# A nanobody interface with LSM5

## The starting design

The starting design was a 124-residue nanobody modelled against the eukaryotic Sm-like protein LSM5.

Target: MANNPSQLLPSELIDRCIGSKIWVIMKGDKELVGILKGFDVYVNMVLEDVTEYEITAEGRRVTKLDQILLNGNNIAILVPGGSPEDGE

Starting design: QVQLQESGGGLVQAGGSLRLSCTVSGRSVSSDSMGWFRQAAGKGREFVAAMNASGSRIYHTDSVKGRFTISKDSAKNTMYLQMNSLKPEDTAVYYCAHLGEPDGNSPFFIVVNWGQGTQVTVSS

Modelled complex:
């Protein structure tokens, strides 16, 4: 079993985020921040305490969601532990 | 241990150009996907651009498309962000990001680590 973080598979990095906040950048104009509760082999995800950010031509929409199932096909970038809130 | 060092930030007038650099240590820039993010004061970090390992697939957020170009130079082990037609709203700390790619048929990136950031300030 490899203990070197630079050699972890991407799925192992996601697995380490279970129970923690993850920032999901979707294909299209949506972003999500929520607590990762689990995922499957296709990286479909269950997120809790979700804040959804939708960037439209008219401005930014913010929506709060309790729990969602997120389709892995719509994900562009995952940011483990990250947040689109103020920096440090 | 992979290290990322950004450079090339500074003060520029609106309409001007800058080129940011991200020098990679510990791995080849040709081996990994890379990206740029930015964070304006008082706001969350946002995606700017990304490039896969081979350089064959390039993504830009819509607000910078046509103005910013991501590229790499394997001989210098460096990724670049060429920023043209700069606007005051492009003012931010720009971060280089080292990206992993999952296996399978759903190609997306996972941020592995960040650089320290470089400030870009665009004056009106």
């Amino acid at each position: 079993m490899a203990n070197n973080p630079s050699q972890l598979l991407p799925s192992e990095l996601i697995d380490r985020c279970i129970g923690s906040k993850i920032w999901v950048i979707m294909k299209g104009d949506k972003e999500l921040v929520g607590i990762l509760k689990g995922f499957d082999v296709y990286v479909n995800m269950v997120l809790e305490d979700v804040t959804e950010y939708e960037i439209t031509a008219e401005g930014r929409r913010v929506t709060k969601l309790d729990q969602i199932l997120l389709n892995g096909n719509n994900i562009a970038i995952l940011v483990p532990g990250g947040s689109p809130e103020d920096g440090e | 241990q992979v290290q990322l060092q950004e450079s090339g930030g500074g003060l520029v007038q609106a309409g001007g150009s800058l080129r940011l650099s991200c020098t990679v240590s510990g791995r080849s820039v040709s081996s990994d996907s890379m990206g740029w993010f930015r964070q304006a004061a008082g706001k969350g970090r946002e995606f700017v651009a990304a490039m896969n390992a081979s350089g064959s697939r390039i993504y830009h957020t819509d607000s910078v498309k046509g103005r910013f170009t991501i590229s790499k130079d394997s001989a210098k082990n460096t990724m670049y962000l060429q920023m043209n037609s700069l606007k005051p709203e492009d003012t931010a700390v720009y971060y280089c990001a080292h990206l992993g790619e999952p296996d399978g048929n759903s190609p997306f990136f996972i941020v592995v680590n960040w650089g320290q950031g470089t400030q870009v300030t665009v004056s009106s």

Numbering is sequential along each chain, not an antibody scheme. All structures and changes in binding described here were predicted, not measured.

The binder's CDR3 lay along a target strand, with backbone hydrogen bonds from Phe109 to target Ala76 and Leu78, and from Val111 to target Leu78. Binder Phe108 and Ile110 met hydrophobic patches alongside. Framework residues Phe37, Arg45, Phe47 and Trp114 covered target Trp23, Ile25, Ile77 and Val79, while binder Asp62 sat near the like charge of target Asp29. Every edit below was made in the binder, on the running best.

## The CDR3 strand

The first mutant changed phenylalanine 108 to methionine, replacing a ring that touched target Val43, Ile75, Ala76 and Leu78. Predicted affinity stayed near baseline, and the edit was not kept. Methionine traded target Ala76 for Gly72, its flexible, nonpolar chain apparently filling much the same space.

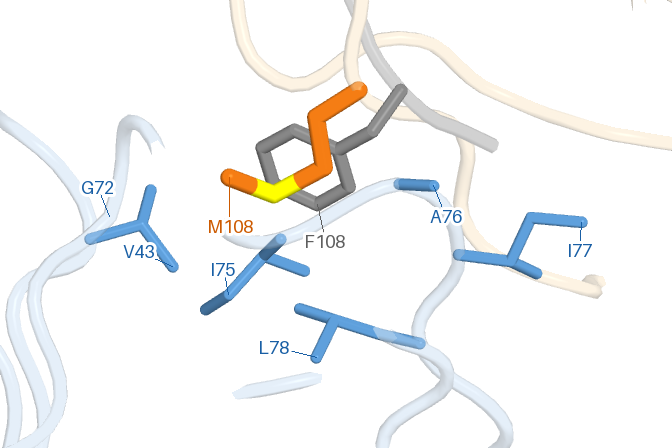
Phenylalanine 108 to methionine near target Val43, Ile75 and Leu78, with the old side chain gray, the new one orange and target residues blue. In every panel, a dashed line is a polar contact in that particular model; the description keeps to bonds found in a majority of the models.

The next mutant paired phenylalanine 108 to leucine with valine 111 to isoleucine, where valine had rested on target Val79. Relative to the running best, the pair seemed to strongly disfavor modelled complex formation. No reliable pose emerged. Both edits were conservative, so shape may have mattered, though neither was isolated.

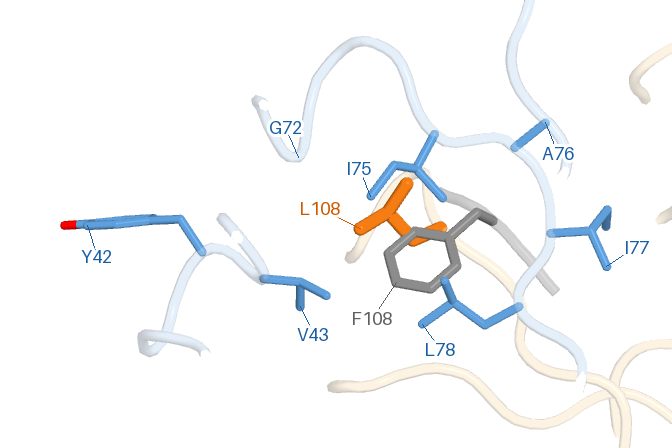
Phenylalanine 108 to leucine near target Val43, Ile75 and Leu78.

Phenylalanine 108 to tyrosine added a hydroxyl to the ring beside target Val43 and Leu78. The prediction flagged a large affinity loss. The binder could not be placed with confidence, perhaps because this patch poorly accommodated a polar group.

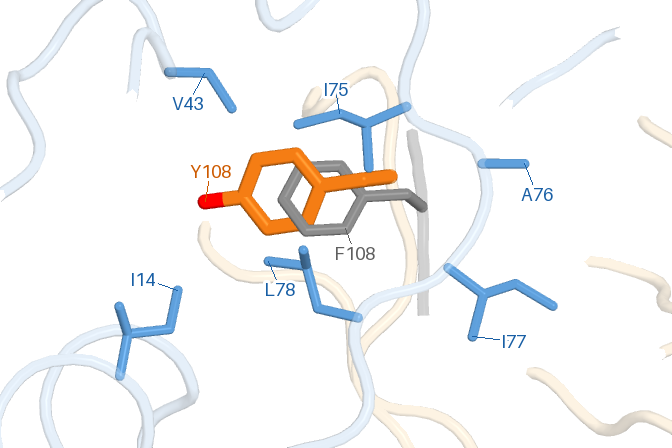
Phenylalanine 108 to tyrosine near target Ile14, Val43 and Leu78.

Isoleucine 110 to glutamine altered a side chain nestled among target Pro10, Ile14, Leu78 and Pro80. This mutant was predicted to bind far worse. Its pose was uncertain, and burying an amide among nonpolar residues was a likely cost.

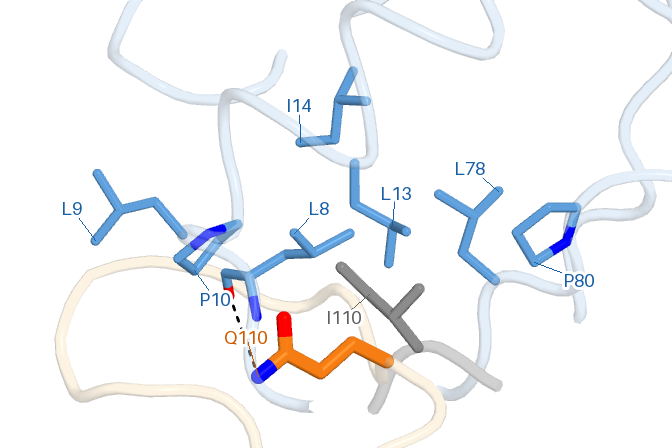
Isoleucine 110 to glutamine near target Pro10, Ile14, Leu78 and Pro80.

Serine 28 to threonine came with phenylalanine 109 to leucine. The serine had no lasting target contact, while the phenylalanine's ring touched target Ile77. The pair boosted predicted binding and became the running best. Leu109 kept the backbone bonds but left Ile77, and Thr28 stayed clear of the target. Binder Tyr59, Pro107 and Phe108 gained target Ala76, Asn73 and Gly72 respectively, while Arg45 lost target Trp23. The smaller side chain may have let the loop settle, but neither edit was tested alone.

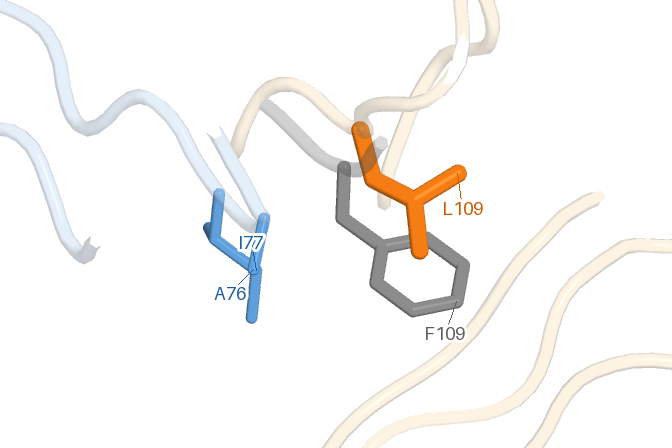
Phenylalanine 109 to leucine near target Ala76 and Ile77.

Valine 111 to methionine lengthened the residue that bonded to target Leu78 and touched Val79. Computed binding was much weaker than that of the running best. No dependable pose remained. Valine's compact, strand-favoring shape may have suited this site.

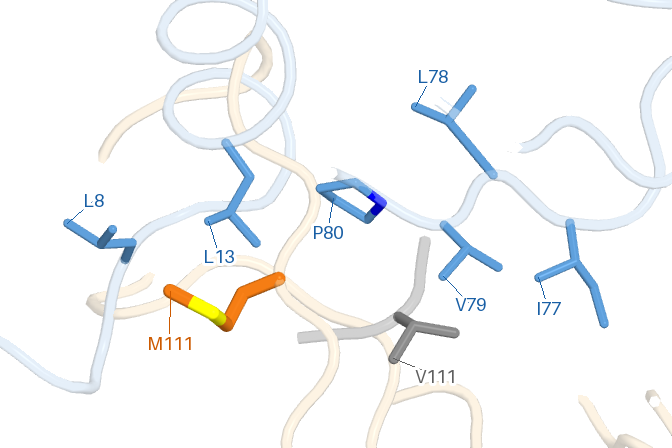
Valine 111 to methionine, laid onto the earlier pose, near target Leu78 and Val79.

## The strand and neighboring loop positions

Another mutant combined glycine 26 to serine, proline 102 to lysine and leucine 109 to tyrosine. The glycine was off the interface, the proline touched target Ile14, and the leucine paired with the target strand. Together the edits lowered predicted affinity. The pose was unresolved; a charge beside Ile14 or renewed bulk at 109 could have contributed.

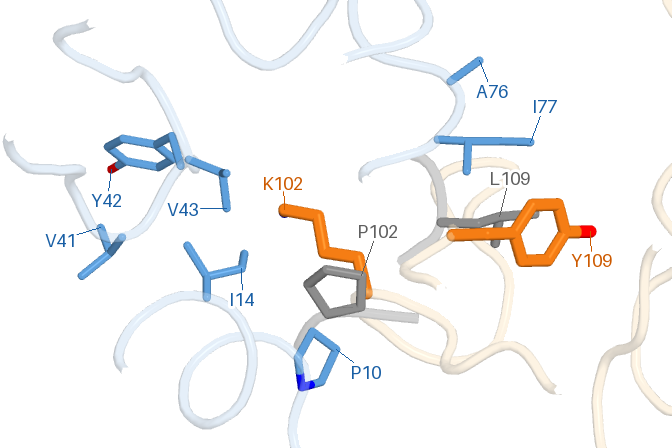
Leucine 109 to tyrosine and proline 102 to lysine near target Pro10, Ile14, Ala76 and Ile77.

Leucine 109 to valine, isoleucine 110 to threonine and valine 111 to alanine rewrote the stretch along target Ala76 to Pro80, where the isoleucine also reached Pro10, Leu13 and Ile14. Modelled complex formation appeared strongly disfavored. No pose was trustworthy, plausibly because all three edits removed nonpolar surface.

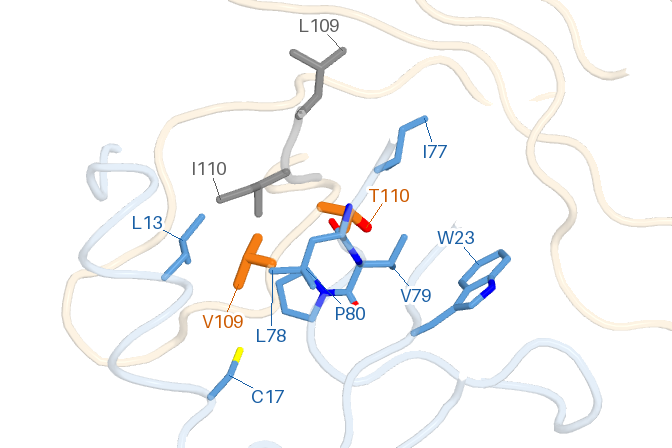
Isoleucine 110 to threonine and leucine 109 to valine, laid onto the earlier pose, near target Leu13, Ile77 and Leu78.

Phenylalanine 108 to leucine returned with valine 111 to tyrosine. The ring by then also reached target Met45 and Gly72, and the valine still touched Val79. The flag was for a large predicted affinity loss. With no settled pose, underfilling one site and crowding the other was only a possible explanation.

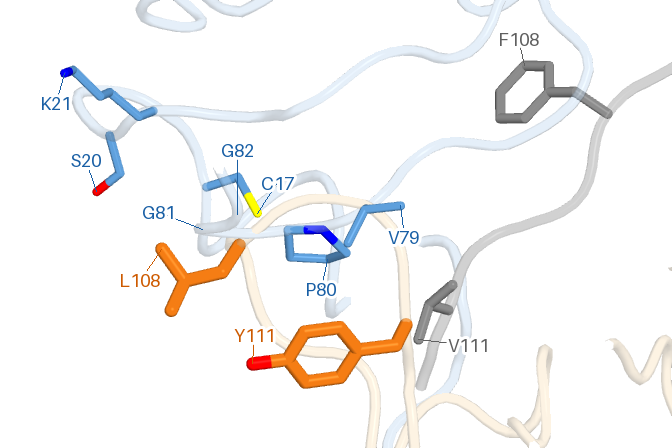
Phenylalanine 108 to leucine and valine 111 to tyrosine, laid onto the earlier pose, with target Cys17, Val79 and Pro80.

Proline 107 to isoleucine, phenylalanine 108 to tyrosine and leucine 109 to valine changed the run contacting target Gly72, Asn73, Val43 and Ala76. The mutant was expected to bind far worse. It lacked a credible pose, as Tyr108 alone had.

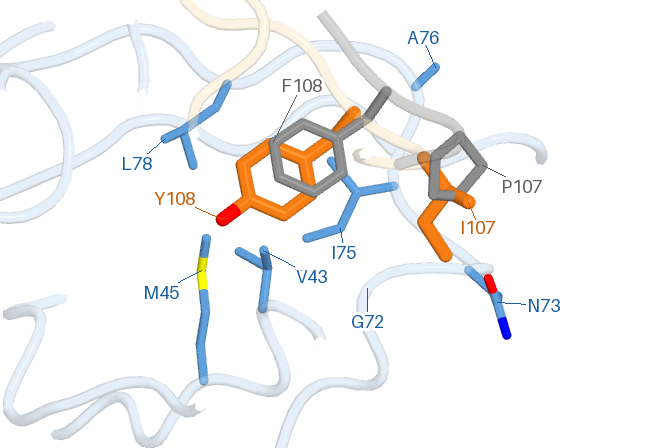
Phenylalanine 108 to tyrosine and proline 107 to isoleucine, laid onto the earlier pose, near target Val43, Gly72 and Asn73.

Glutamate 101 to histidine accompanied phenylalanine 108 to aspartate and valine 111 to alanine. The glutamate only grazed target Pro10, while the others sat against Val43 and Val79 respectively. These edits sharply reduced predicted binding. The placement was uncertain, and a carboxylate in the ring's hydrophobic site was a likely contributor.

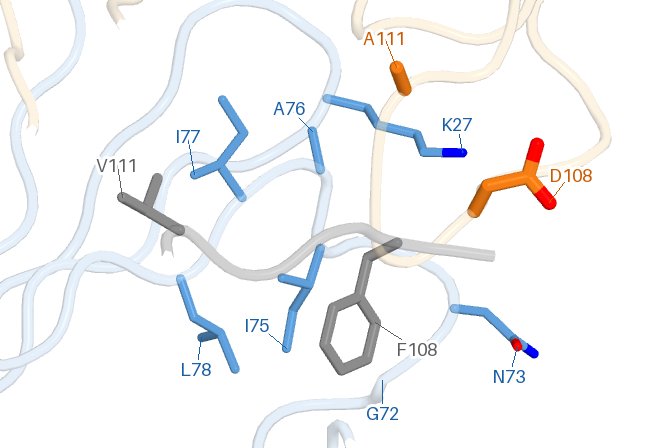
Phenylalanine 108 to aspartate and valine 111 to alanine with target Ile75, Ala76 and Leu78.

## The CDR3 bend and the target helix

Serine 106 to proline changed a residue with no persistent target contact. Predicted binding was stronger, and this mutant became the running best. Pro106 met target Gly72 and Asn73, while binder Pro107 released Asn73 and Phe108 released Gly72. Proline restricts the backbone and may have steadied the bend leading into the strand.

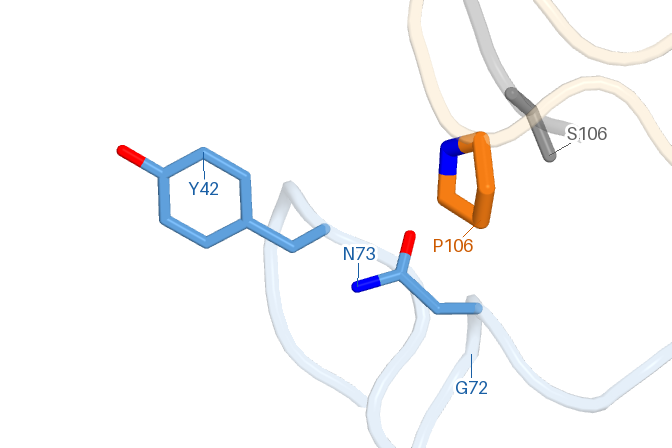
Serine 106 to proline near target Tyr42, Gly72 and Asn73.

Proline 102 to tryptophan, proline 106 to alanine and phenylalanine 108 to tyrosine replaced residues touching target Pro10, Asn73 and the Val43 patch respectively. Predicted affinity fell below the running best. Trp102 and Ala106 held no stable contacts, and Tyr108 kept most of its patch but lost target Ile14. The pose shifted: binder Asp32 and Glu101 engaged target Leu8, and Phe37 exchanged target Trp23, Ile25 and Val79 for Ile77. Losing both prolines may have loosened the loop.

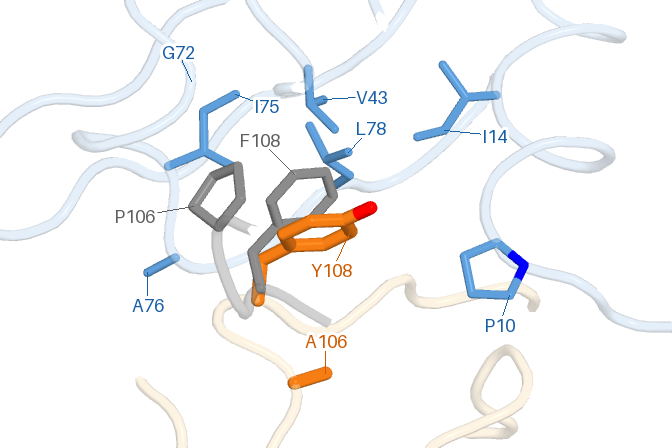
Phenylalanine 108 to tyrosine and proline 106 to alanine near target Val43, Gly72 and Leu78.

Aspartate 32 to asparagine joined glycine 100 to tyrosine and proline 102 to leucine. The aspartate was off the interface, the glycine brushed target Pro10, and the proline lay against it. The edits seemed to favor modelled complex formation and were carried forward as the running best. Tyr100 reached target Leu13, Leu102 covered Pro10 and Ile14, and Asn32 remained out of contact. Binder Asp62 came against target Asp29, while Ile110 gave up target Pro10 and Ile14, and Pro106 lost Gly72. Fuller coverage of the hydrophobic helix face probably helped, though no edit was isolated.

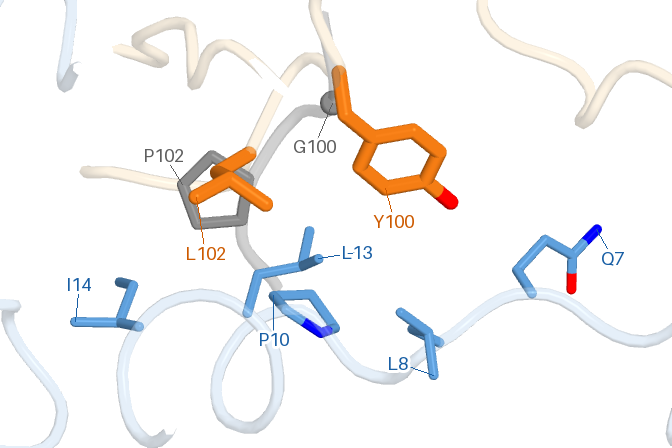
Proline 102 to leucine and glycine 100 to tyrosine near target Pro10, Leu13 and Ile14.

## CDR3 with CDR1 and CDR2

Tyrosine 59 to threonine, phenylalanine 108 to tyrosine and valine 111 to asparagine altered contacts with target Ala76, the Val43 patch and Val79 respectively. The prediction flagged a steep affinity loss. No convincing pose was found, perhaps because several nonpolar contacts became more polar at once.

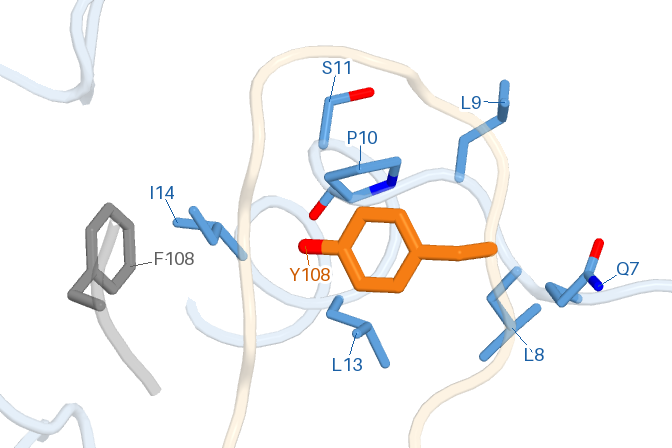
Phenylalanine 108 to tyrosine, laid onto the earlier pose, with target Pro10, Leu13 and Ile14.

Asparagine 52 to aspartate, away from the target, came with valine 111 to alanine, beside target Val79. This mutant was predicted to bind worse. Ala111 kept both the backbone bond and the Val79 contact, and Asp52 made no steady contact, so the contacts did not explain the loss.

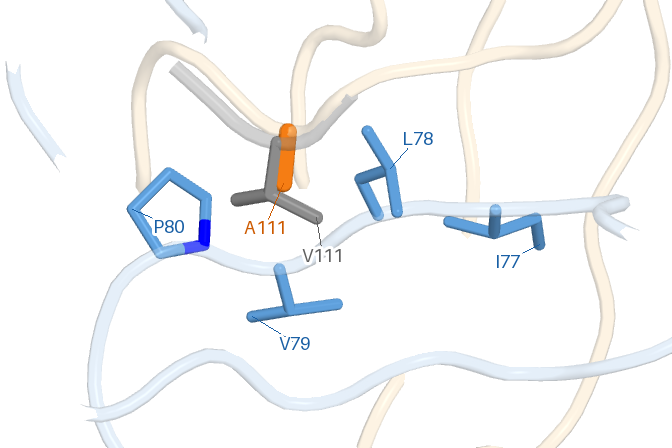
Valine 111 to alanine near target Leu78 and Val79.

Methionine 34 to phenylalanine, outside the interface, accompanied leucine 102 to proline, where leucine had spanned target Pro10 and Ile14. The pair reduced computed binding. Pro102 touched only Pro10, binder Tyr100 gained a hydrogen bond to target Leu8's backbone, and Asp62 lost its contact with target Asp29. Uncovering Ile14 was a plausible cost, although Phe34 could have acted indirectly.

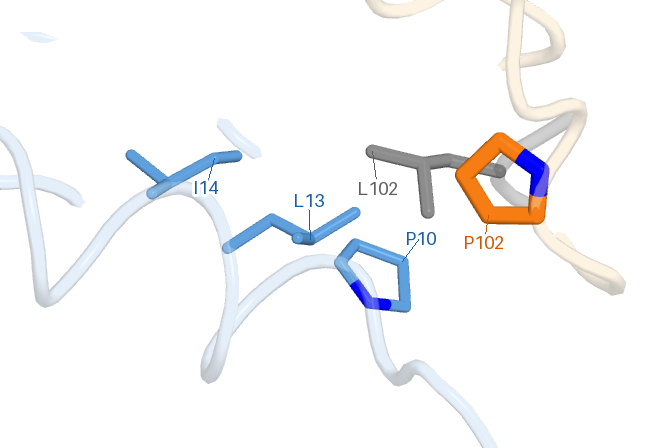
Leucine 102 to proline near target Pro10, Leu13 and Ile14.

Glutamate 101 to asparagine, at a position then lacking regular contact, was paired with valine 111 to alanine, next to target Leu78 and Val79. Predicted binding was far weaker than that of the running best. The pose was indeterminate. Every mutant carrying Ala111 had lost ground, but always alongside other edits.

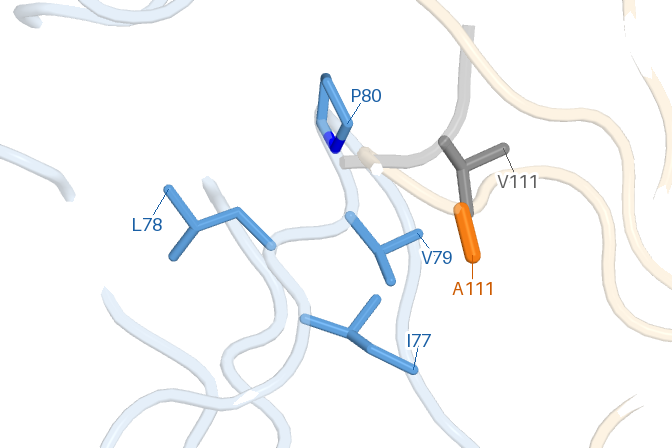
Valine 111 to alanine beside target Ile77, Leu78, Val79 and Pro80.

## The whole interface

The best design carried Thr28, Asn32, Tyr100, Leu102, Pro106 and Leu109. It was predicted to bind far better than the start, with moderate confidence in its interface.

Final design: QVQLQESGGGLVQAGGSLRLSCTVSGRTVSSNSMGWFRQAAGKGREFVAAMNASGSRIYHTDSVKGRFTISKDSAKNTMYLQMNSLKPEDTAVYYCAHLYELDGNPPFLIVVNWGQGTQVTVSS

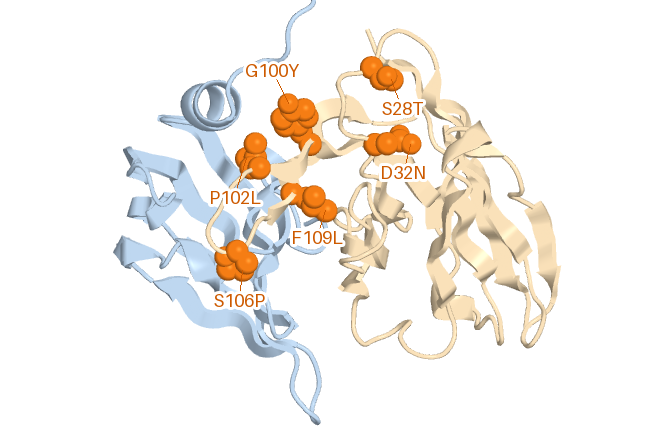
The final complex, with the target pale blue, the binder pale orange and side chains that differ from the start as orange spheres.

The predictions favored a CDR3 strand paired through binder Leu109 and Val111 with target Ala76 and Leu78, flanked by well-fitted nonpolar side chains. Position 108 suited phenylalanine, or methionine, against target Val43 and Ile75. Position 110 suited isoleucine against target Leu78 and Pro80, and 111 suited valine beside target Val79.

Around that core, the favored design placed Pro106 by target Asn73, and Tyr100 and Leu102 over the target helix at Pro10, Leu13 and Ile14. Framework aromatics covered target Trp23, Ile25, Ile77 and Val79, although they were never varied. The predictions argued against polar or charged groups at 108 and 110 and against replacing Val111. Mutants with leucine at 108, or valine or tyrosine at 109, also fared poorly, though only in combination with other edits.